The target was an anti-anti-sigma regulatory factor from Actinomycetospora: MDGLTATVATLPSATVVRLAGGLRSRTATVLREAVEGALDGGSTTLVLDLTDVVAEDDLGLWVIPAVAGDAHARGVVFTVVAPKRALRSRLRRLGGRPFDITDVRPAGC

The starting binder was a nanobody, numbered here sequentially along its chain: QVQLQESGGGLVQPGGSLRLSCAASGFTISSYSMYWVRQAPEKGLEWVSTIYPKRNPTYYKDSVKGRFTVSRDNAKNTLYLQMNSLKPEDAAQYYCARDRDEKYSGNPDVYRGQGTQVTVSS

Predicted complex (target, then binder):
């Protein structure tokens, strides 16, 4: 099945949610549920790693500002890792509450 | 055949309210993530709100949070956007949207209707 997969790693400095595959509206729930689970688990810093993600439509990308808002409401530091320049540019144009976007994982991740 | 039809737009004064409707056919609205997006003249599409399947969690663009409410009525197969405390910046053509199931084509594409116009006069 074509889709999106999520793996979660709890590290001393952060919980890392790594996605791989196609991100679109239909698969965005995989991302949303993984982040929701990490937030429910009490993480204070969350890294969303999109290194192996292909954004297949604009609707799917809007899950990211949605979950960033949820993380912010819980006081969780939220960072998106997007090594591909084109994806970073699209993410910066999404609007909503700003969130950190980097091309490499933060130190200690 | 997937079809979406928006209605309920109109002219309101700042601070007024409107409720937009999106009638869906050709699919079961509760099985899909559904979106409200808007477009002002000569601008790109702007995300407004999303409602996800199952427990119906809702998310909003920061500038509309607390003023707009998305919901759906599964019996009528209809999506709603209740818009309160409208501001001139909310004036736009509003669309409901769903993904097209089709994988990746180079130019992202969505199902949406013709839209409904919201005008906020000063």
């Amino acid at each position: 099945m074509d889709g999106l997969t999520a793996t979660v790693a709890t590290l001393p400095s952060a919980t890392v949610v790594r996605l791989a595959g196609g991100l679109r509206s239909r698969t965005a729930t995989v991302l949303r549920e993984a982040v929701e689970g990490a937030l429910d688990g009490g993480s204070t810093t969350l890294v969303l790693d999109l290194t192996d993600v292909v954004a297949e439509d604009d609707l799917g990308l809007w899950v990211i500002p949605a979950v960033a808002g949820d993380a912010h409401a819980r006081g969780v530091v939220f960072t998106v890792v997007a090594p591909k320049r084109a994806l970073r540019s699209r993410l910066r144009r999404l609007g909503g509450r700003p969130f950190d976007i980097t091309d490499v994982r933060p130190a200690g991740c | 055949q997937v079809q979406l039809q928006e209605s309920g737009g109109g002219l309101v004064q700042p601070g007024g309210s409107l409720r937009l409707s999106c009638a869906a056919s050709g699919f079961t609205i509760s099985s899909y993530s559904m979106y409200w997006v808007r477009q002002a003249p000569e601008k790109g599409l702007e995300w407004v709100s999303t409602i996800y399947p199952k427990r119906n969690p809702t998310y909003y663009k920061d500038s509309v949070k607390g003023r707009f409410t998305v919901s759906r009525d599964n019996a009528k197969n209809t999506l709603y956007l209740q818009m309160n405390s409208l501001k001139p910046e909310d004036a736009a053509q509003y669309y409901c949207a769903r993904d097209r199931d089709e994988k990746y084509s180079g130019n992202p594409d969505v199902y949406r209707g013709q839209g409904t116009q919201v005008t906020v006069s000063s």

The target site had a hydrophobic centre (Leu59, Trp62, Val63, Pro65, Ala66), bordered by Arg24, Arg26, Arg32 and an acidic stretch from Glu56 to Asp58. Binder Tyr35, Trp47, Tyr52 and Tyr59 covered the centre, while CDR3 reached the charged edge. All structures and outcomes below were computed, not measured.

## Trial 1

Pro53Asp + Ser105Pro + Val110Phe changed two binder residues without steady contacts and a valine resting on target Leu59. The model suggested higher affinity, and the variant became the working design. Phe110 stayed on Leu59, Asp53 grazed target Thr29, and binder Tyr59 gained a hydrogen bond to target Glu36. The ring may have covered the leucine better, but no mutation was tested separately.

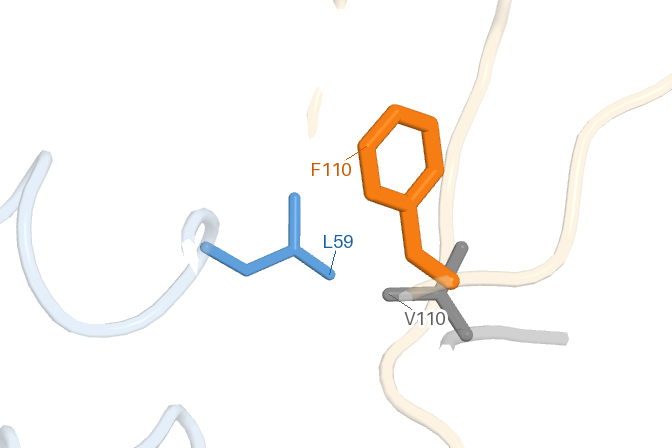
Val110Phe beside target Leu59, with the old side chain gray, the new one orange and target residues blue. In every panel, a dashed line is a polar contact in that particular model; only those that persist from model to model count as bonds in the text.

## Trial 2

Ser33Pro + Arg100Lys replaced a serine brushing target Ser25 and an arginine whose backbone hydrogen-bonded to target Arg24. The predicted verdict was improved binding, and both were kept. Pro33 touched the target lightly and Lys100 had no steady partner, but binder Lys103 and Tyr104 gained contacts with target Glu56, suggesting that CDR3 had settled differently.

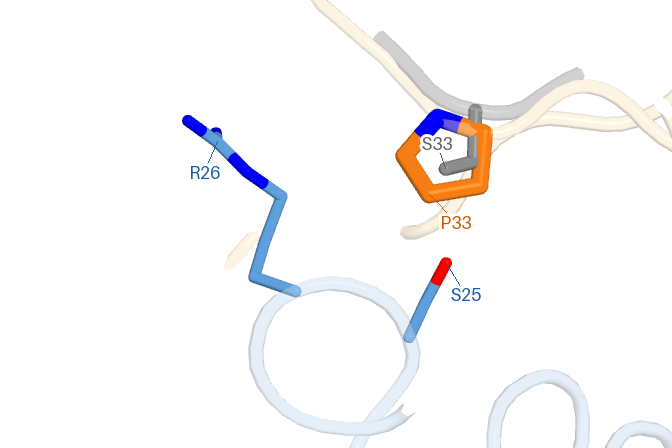
Ser33Pro with target Ser25 and Arg26.

## Trial 3

Ser31Asn + Tyr32Pro altered CDR1, where the serine grazed target Arg26 and the tyrosine lay against it. The pair registered as a large predicted regression from the working design and was dropped. Neither new residue held a contact. Losing the ring against arginine, or constraining the loop with proline, could have been responsible.

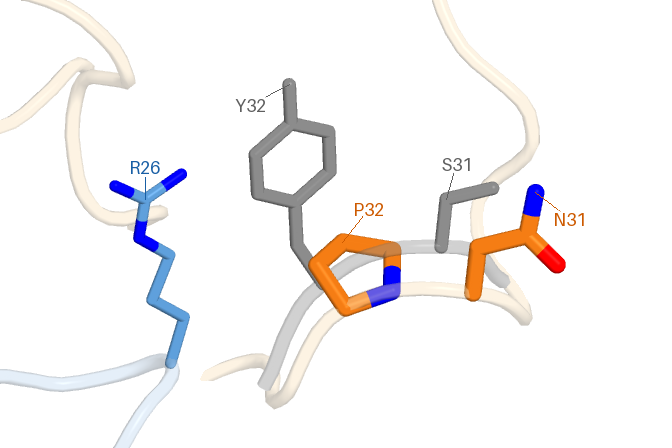
Ser31Asn + Tyr32Pro with target Arg26.

## Trial 4

Pro105Trp enlarged a CDR3 residue that by now rested on target Val54. Modelled affinity fell, so proline stayed. Tryptophan reached both Val54 and Glu56, but binder Gly106 lost its backbone hydrogen bond with target Ala55. The added bulk probably displaced the loop.

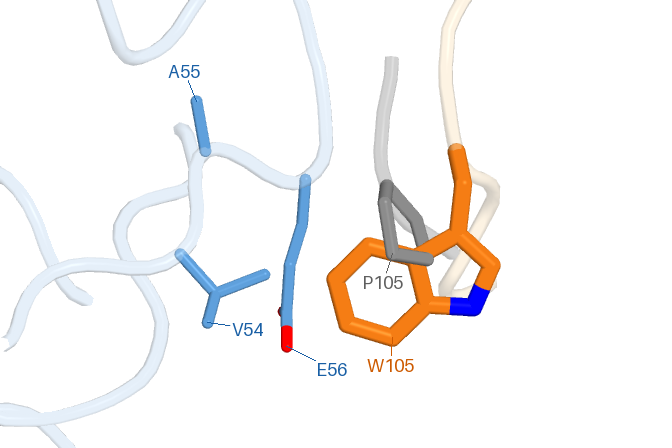
Pro105Trp with target Val54, Ala55 and Glu56.

## Trial 5

Pro33Ser + Asp53Ser + Glu102Pro changed residues lightly touching target Ser25 and Arg26, Thr29, and Glu56, respectively. The computed verdict was essentially unchanged binding, and the working design stood. Pro102 met target Arg24 and salt bridges formed elsewhere, while binder Tyr32 left Arg26. Gains and losses may have cancelled.

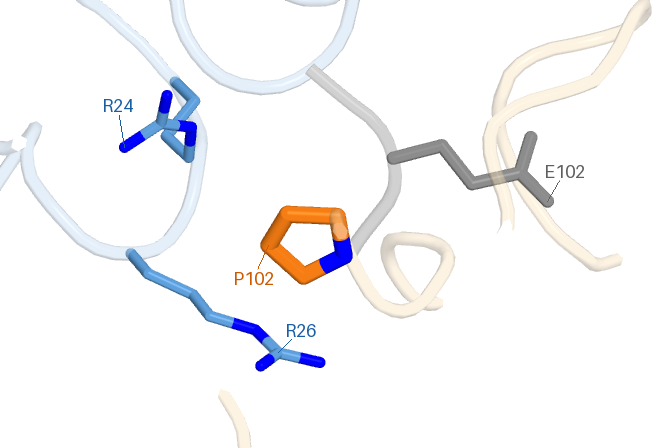
Glu102Pro with target Arg24 and Arg26.

## Trial 6

Arg98Val + Asp99Ile + Asn107Asp altered CDR3. Arg98 had grazed target Leu59, Asp99 had lain against Ser25 and Arg26, and Asn107 had contacted Asp57 and Asp58. The result was a large predicted regression, and the set was discarded. No reliable binding arrangement emerged, though placing Asp107 beside two target aspartates plausibly caused repulsion.

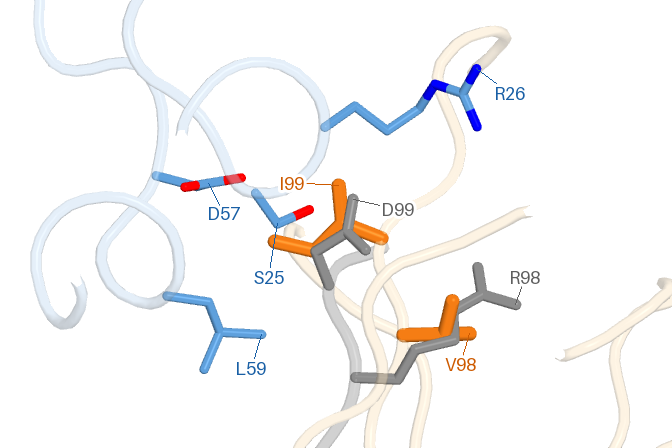
Arg98Val + Asp99Ile with target Ser25, Arg26, Asp57 and Leu59.

## Trial 7

Glu102Lys reversed a CDR3 charge at the fringe of target Glu56. The model indicated higher affinity than before, and lysine was carried forward. Its contact remained marginal, so the likely benefit was electrostatic: a positive side chain had replaced a negative one near the acidic stretch.

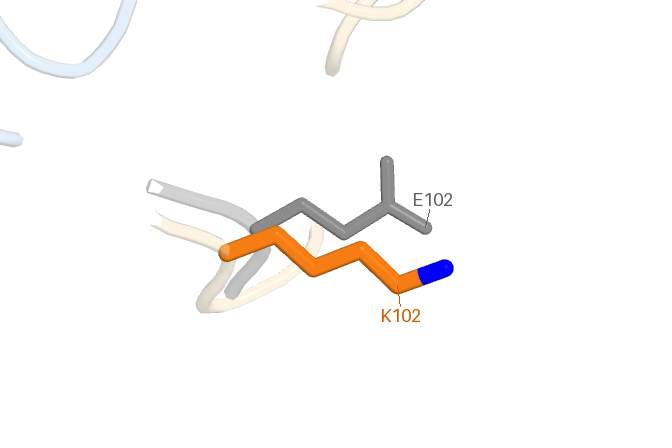
Glu102Lys, with no target residue close enough to be drawn.

## Trial 8

Asp101Tyr replaced a CDR3 aspartate that skimmed target Arg24 and Arg26. The predicted verdict was reduced binding, and aspartate was retained. Tyrosine reached target Met1 instead, which apparently did not repay the loss of a negative charge near two arginines.

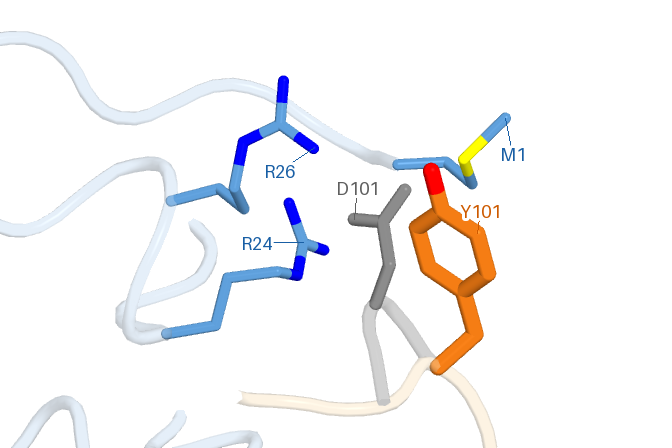
Asp101Tyr with target Met1, Arg24 and Arg26.

## Trial 9

Tyr35Val + Pro57Asp + Asp101Glu spanned all three CDRs. Tyr35 had hydrogen-bonded to target Ser25 and covered Leu59 and Trp62, Pro57 had rested on Arg32, and Asp101 had skimmed Arg24 and Arg26. The prediction fell far below the working design, which was kept. The binder could not be placed with confidence; loss of the central tyrosine was a plausible but unisolated cause.

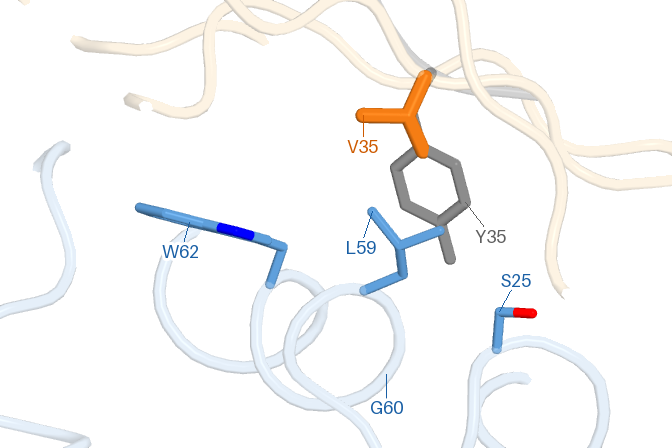
Tyr35Val with target Ser25, Leu59, Gly60 and Trp62.

## Trial 10

Ala97Asn + Asp109Tyr changed an alanine against target Leu59 and an aspartate that touched target Asp57 and hydrogen-bonded to the Asp58 backbone. The computed verdict was greatly reduced binding, and neither was adopted. No dependable complex emerged. Either larger side chain might have crowded the base of CDR3.

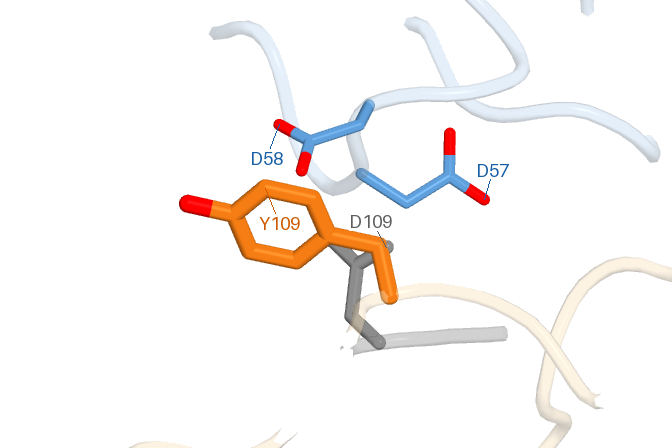
Asp109Tyr, laid onto the working design's pose, with target Asp57 and Asp58.

## Trial 11

Tyr52Gly removed a CDR2 ring lying against target Arg32 and Val63. The model suggested far lower affinity, so tyrosine stayed. The variant had no convincing docked position. The ring probably supplied essential packing across the arginine and valine, which glycine could not replace.

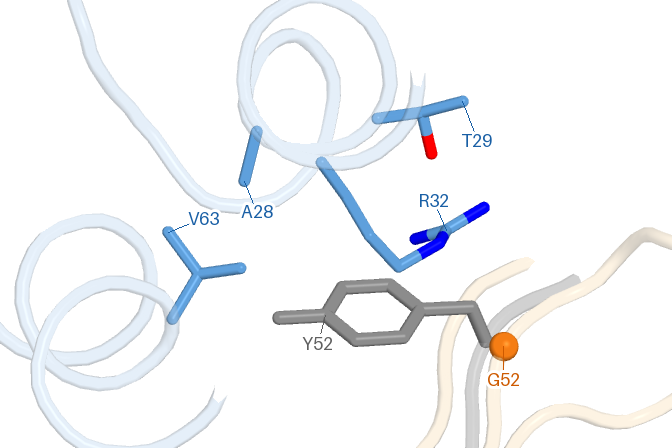
Tyr52Gly with target Ala28, Thr29, Arg32 and Val63.

## Trial 12

Ser31Gly + Tyr52Leu changed the serine grazing target Arg26 and the same tyrosine. The predicted verdict was much weaker binding, and the pair was rejected. Placement was again uncertain. Hydrophobicity alone seemed insufficient at position 52, although Gly31 may have contributed.

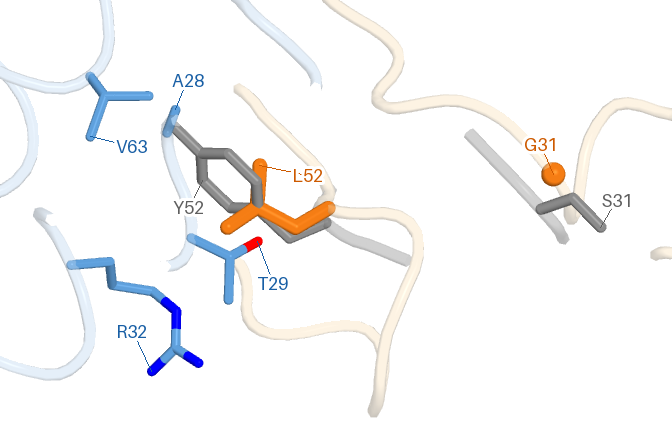
Ser31Gly + Tyr52Leu with target Ala28, Thr29, Arg32 and Val63.

## Trial 13

Lys54Asn + Pro57Glu altered CDR2 beside target Arg32, which the lysine brushed and the proline lay against. The pair marked a large computed regression and was set aside. Yet Asn54 hydrogen-bonded to target Glu33, and Glu57 formed a salt bridge with Arg32. Binder Tyr59 lost its packing against target Glu36, but the contacts did not readily explain so large a fall.

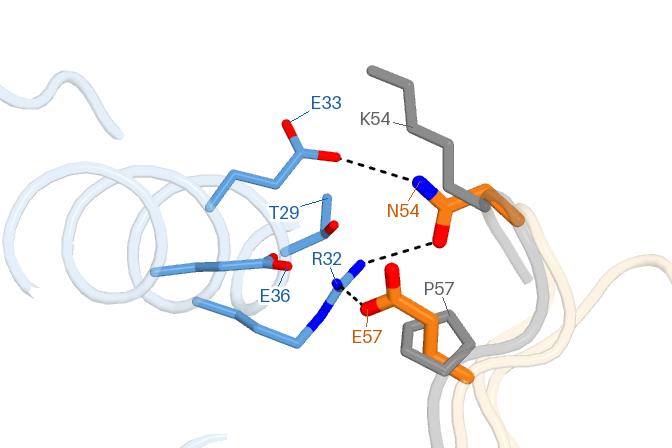
Lys54Asn + Pro57Glu with target Thr29, Arg32, Glu33 and Glu36.

## Trial 14

Tyr59Ala + Asp109Ile + Phe110Leu replaced a tyrosine spanning target Arg32, Glu36, Ala66 and Asp70, the aspartate bonded to target Asp58, and the ring on target Leu59. Modelled affinity dropped sharply, leaving the working design in place. Ala59 scarcely reached Ala66, and the other two lost steady contact. Any of these losses could have mattered.

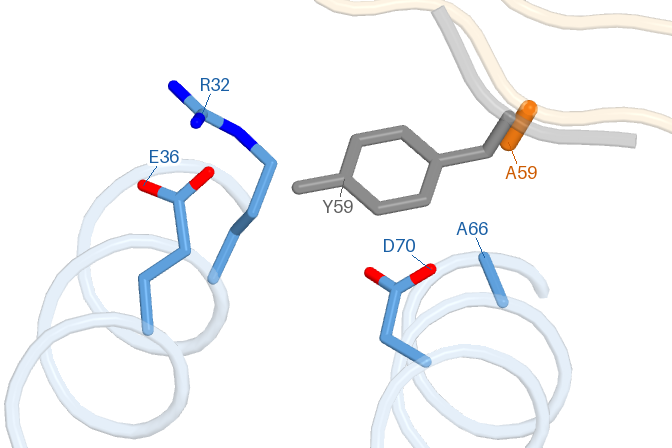
Tyr59Ala with target Arg32, Glu36, Ala66 and Asp70.

## Trial 15

Tyr35Gly + Asp101Glu removed the ring on target Ser25, Leu59 and Trp62 and lengthened the acid near target Arg24 and Arg26. The predicted verdict was greatly reduced binding, and both were discarded. No trustworthy arrangement was found. As in trial 9, losing Tyr35 seemed the likelier cause, but both variants also carried Glu101.

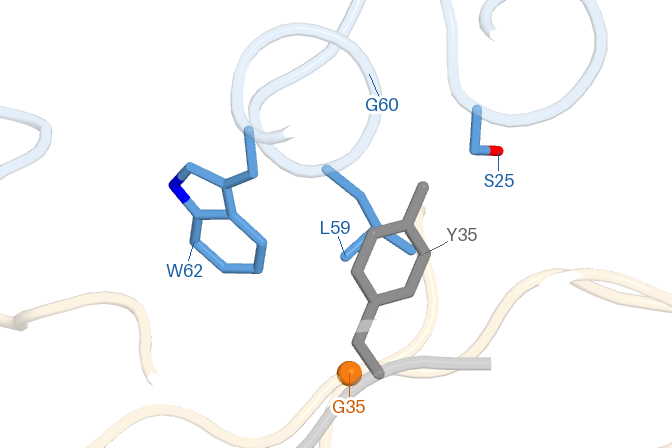
Tyr35Gly with target Ser25, Leu59, Gly60 and Trp62.

## Trial 16

Pro33Ser + Asp99Ser changed a proline grazing target Ser25 and Arg26 and an aspartate that lay against both, hydrogen-bonding to Ser25. The pair was a predicted improvement on the working design and was kept. Both serines made only light contacts, Ser99 reaching target Asp57, while binder Asp101 gained a salt bridge with Arg26. Removing a negative charge near Asp57 may have helped CDR3 settle, though the mutations were not separated.

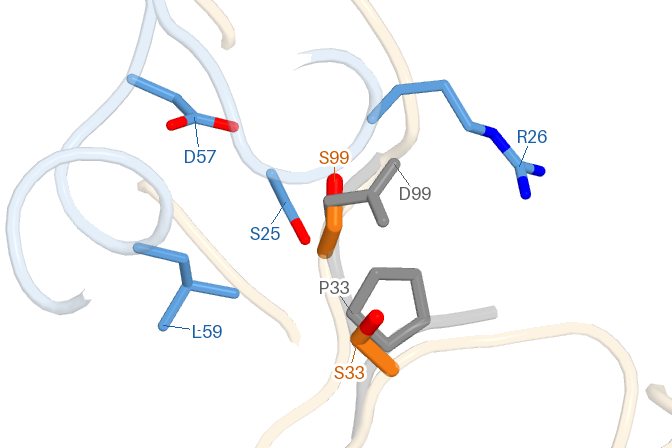
Pro33Ser + Asp99Ser with target Ser25, Arg26, Asp57 and Leu59.

## The resulting design

Trial 16 gave the best design overall: QVQLQESGGGLVQPGGSLRLSCAASGFTISSYSMYWVRQAPEKGLEWVSTIYDKRNPTYYKDSVKGRFTVSRDNAKNTLYLQMNSLKPEDAAQYYCARSKDKKYPGNPDFYRGQGTQVTVSS

It carried Pro53Asp + Asp99Ser + Arg100Lys + Glu102Lys + Ser105Pro + Val110Phe, position 33 having returned to serine. Its interface was confidently modelled, and its predicted binding was far better than at the start.

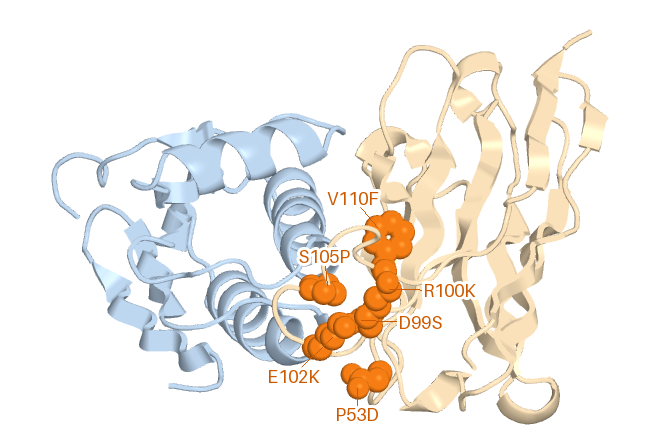
The final complex, with the target pale blue, the binder pale orange and side chains differing from the start as orange spheres.

The predictions favored aromatic binder residues over the target's hydrophobic centre: Tyr35 and Phe110 on Leu59, Trp47 on Trp62, Tyr52 across Arg32 and Val63, and Tyr59 between Glu36 and Ala66. Of these, only Tyr52 was tested alone, and Trp47 was never varied.

At the rim, they favored Asp101 near target Arg26, which binder Asp53 also came to bridge, and Lys102 and perhaps a neutral Ser99 near the acidic stretch. Binder Asp109 kept its hydrogen bond to the target backbone there despite the like charges. The changes to avoid, by these predictions, were shrinking the central rings, adding bulky aromatics at 101 or 105 and, less certainly, replacing Tyr32 or Pro57, even in exchange for a new salt bridge.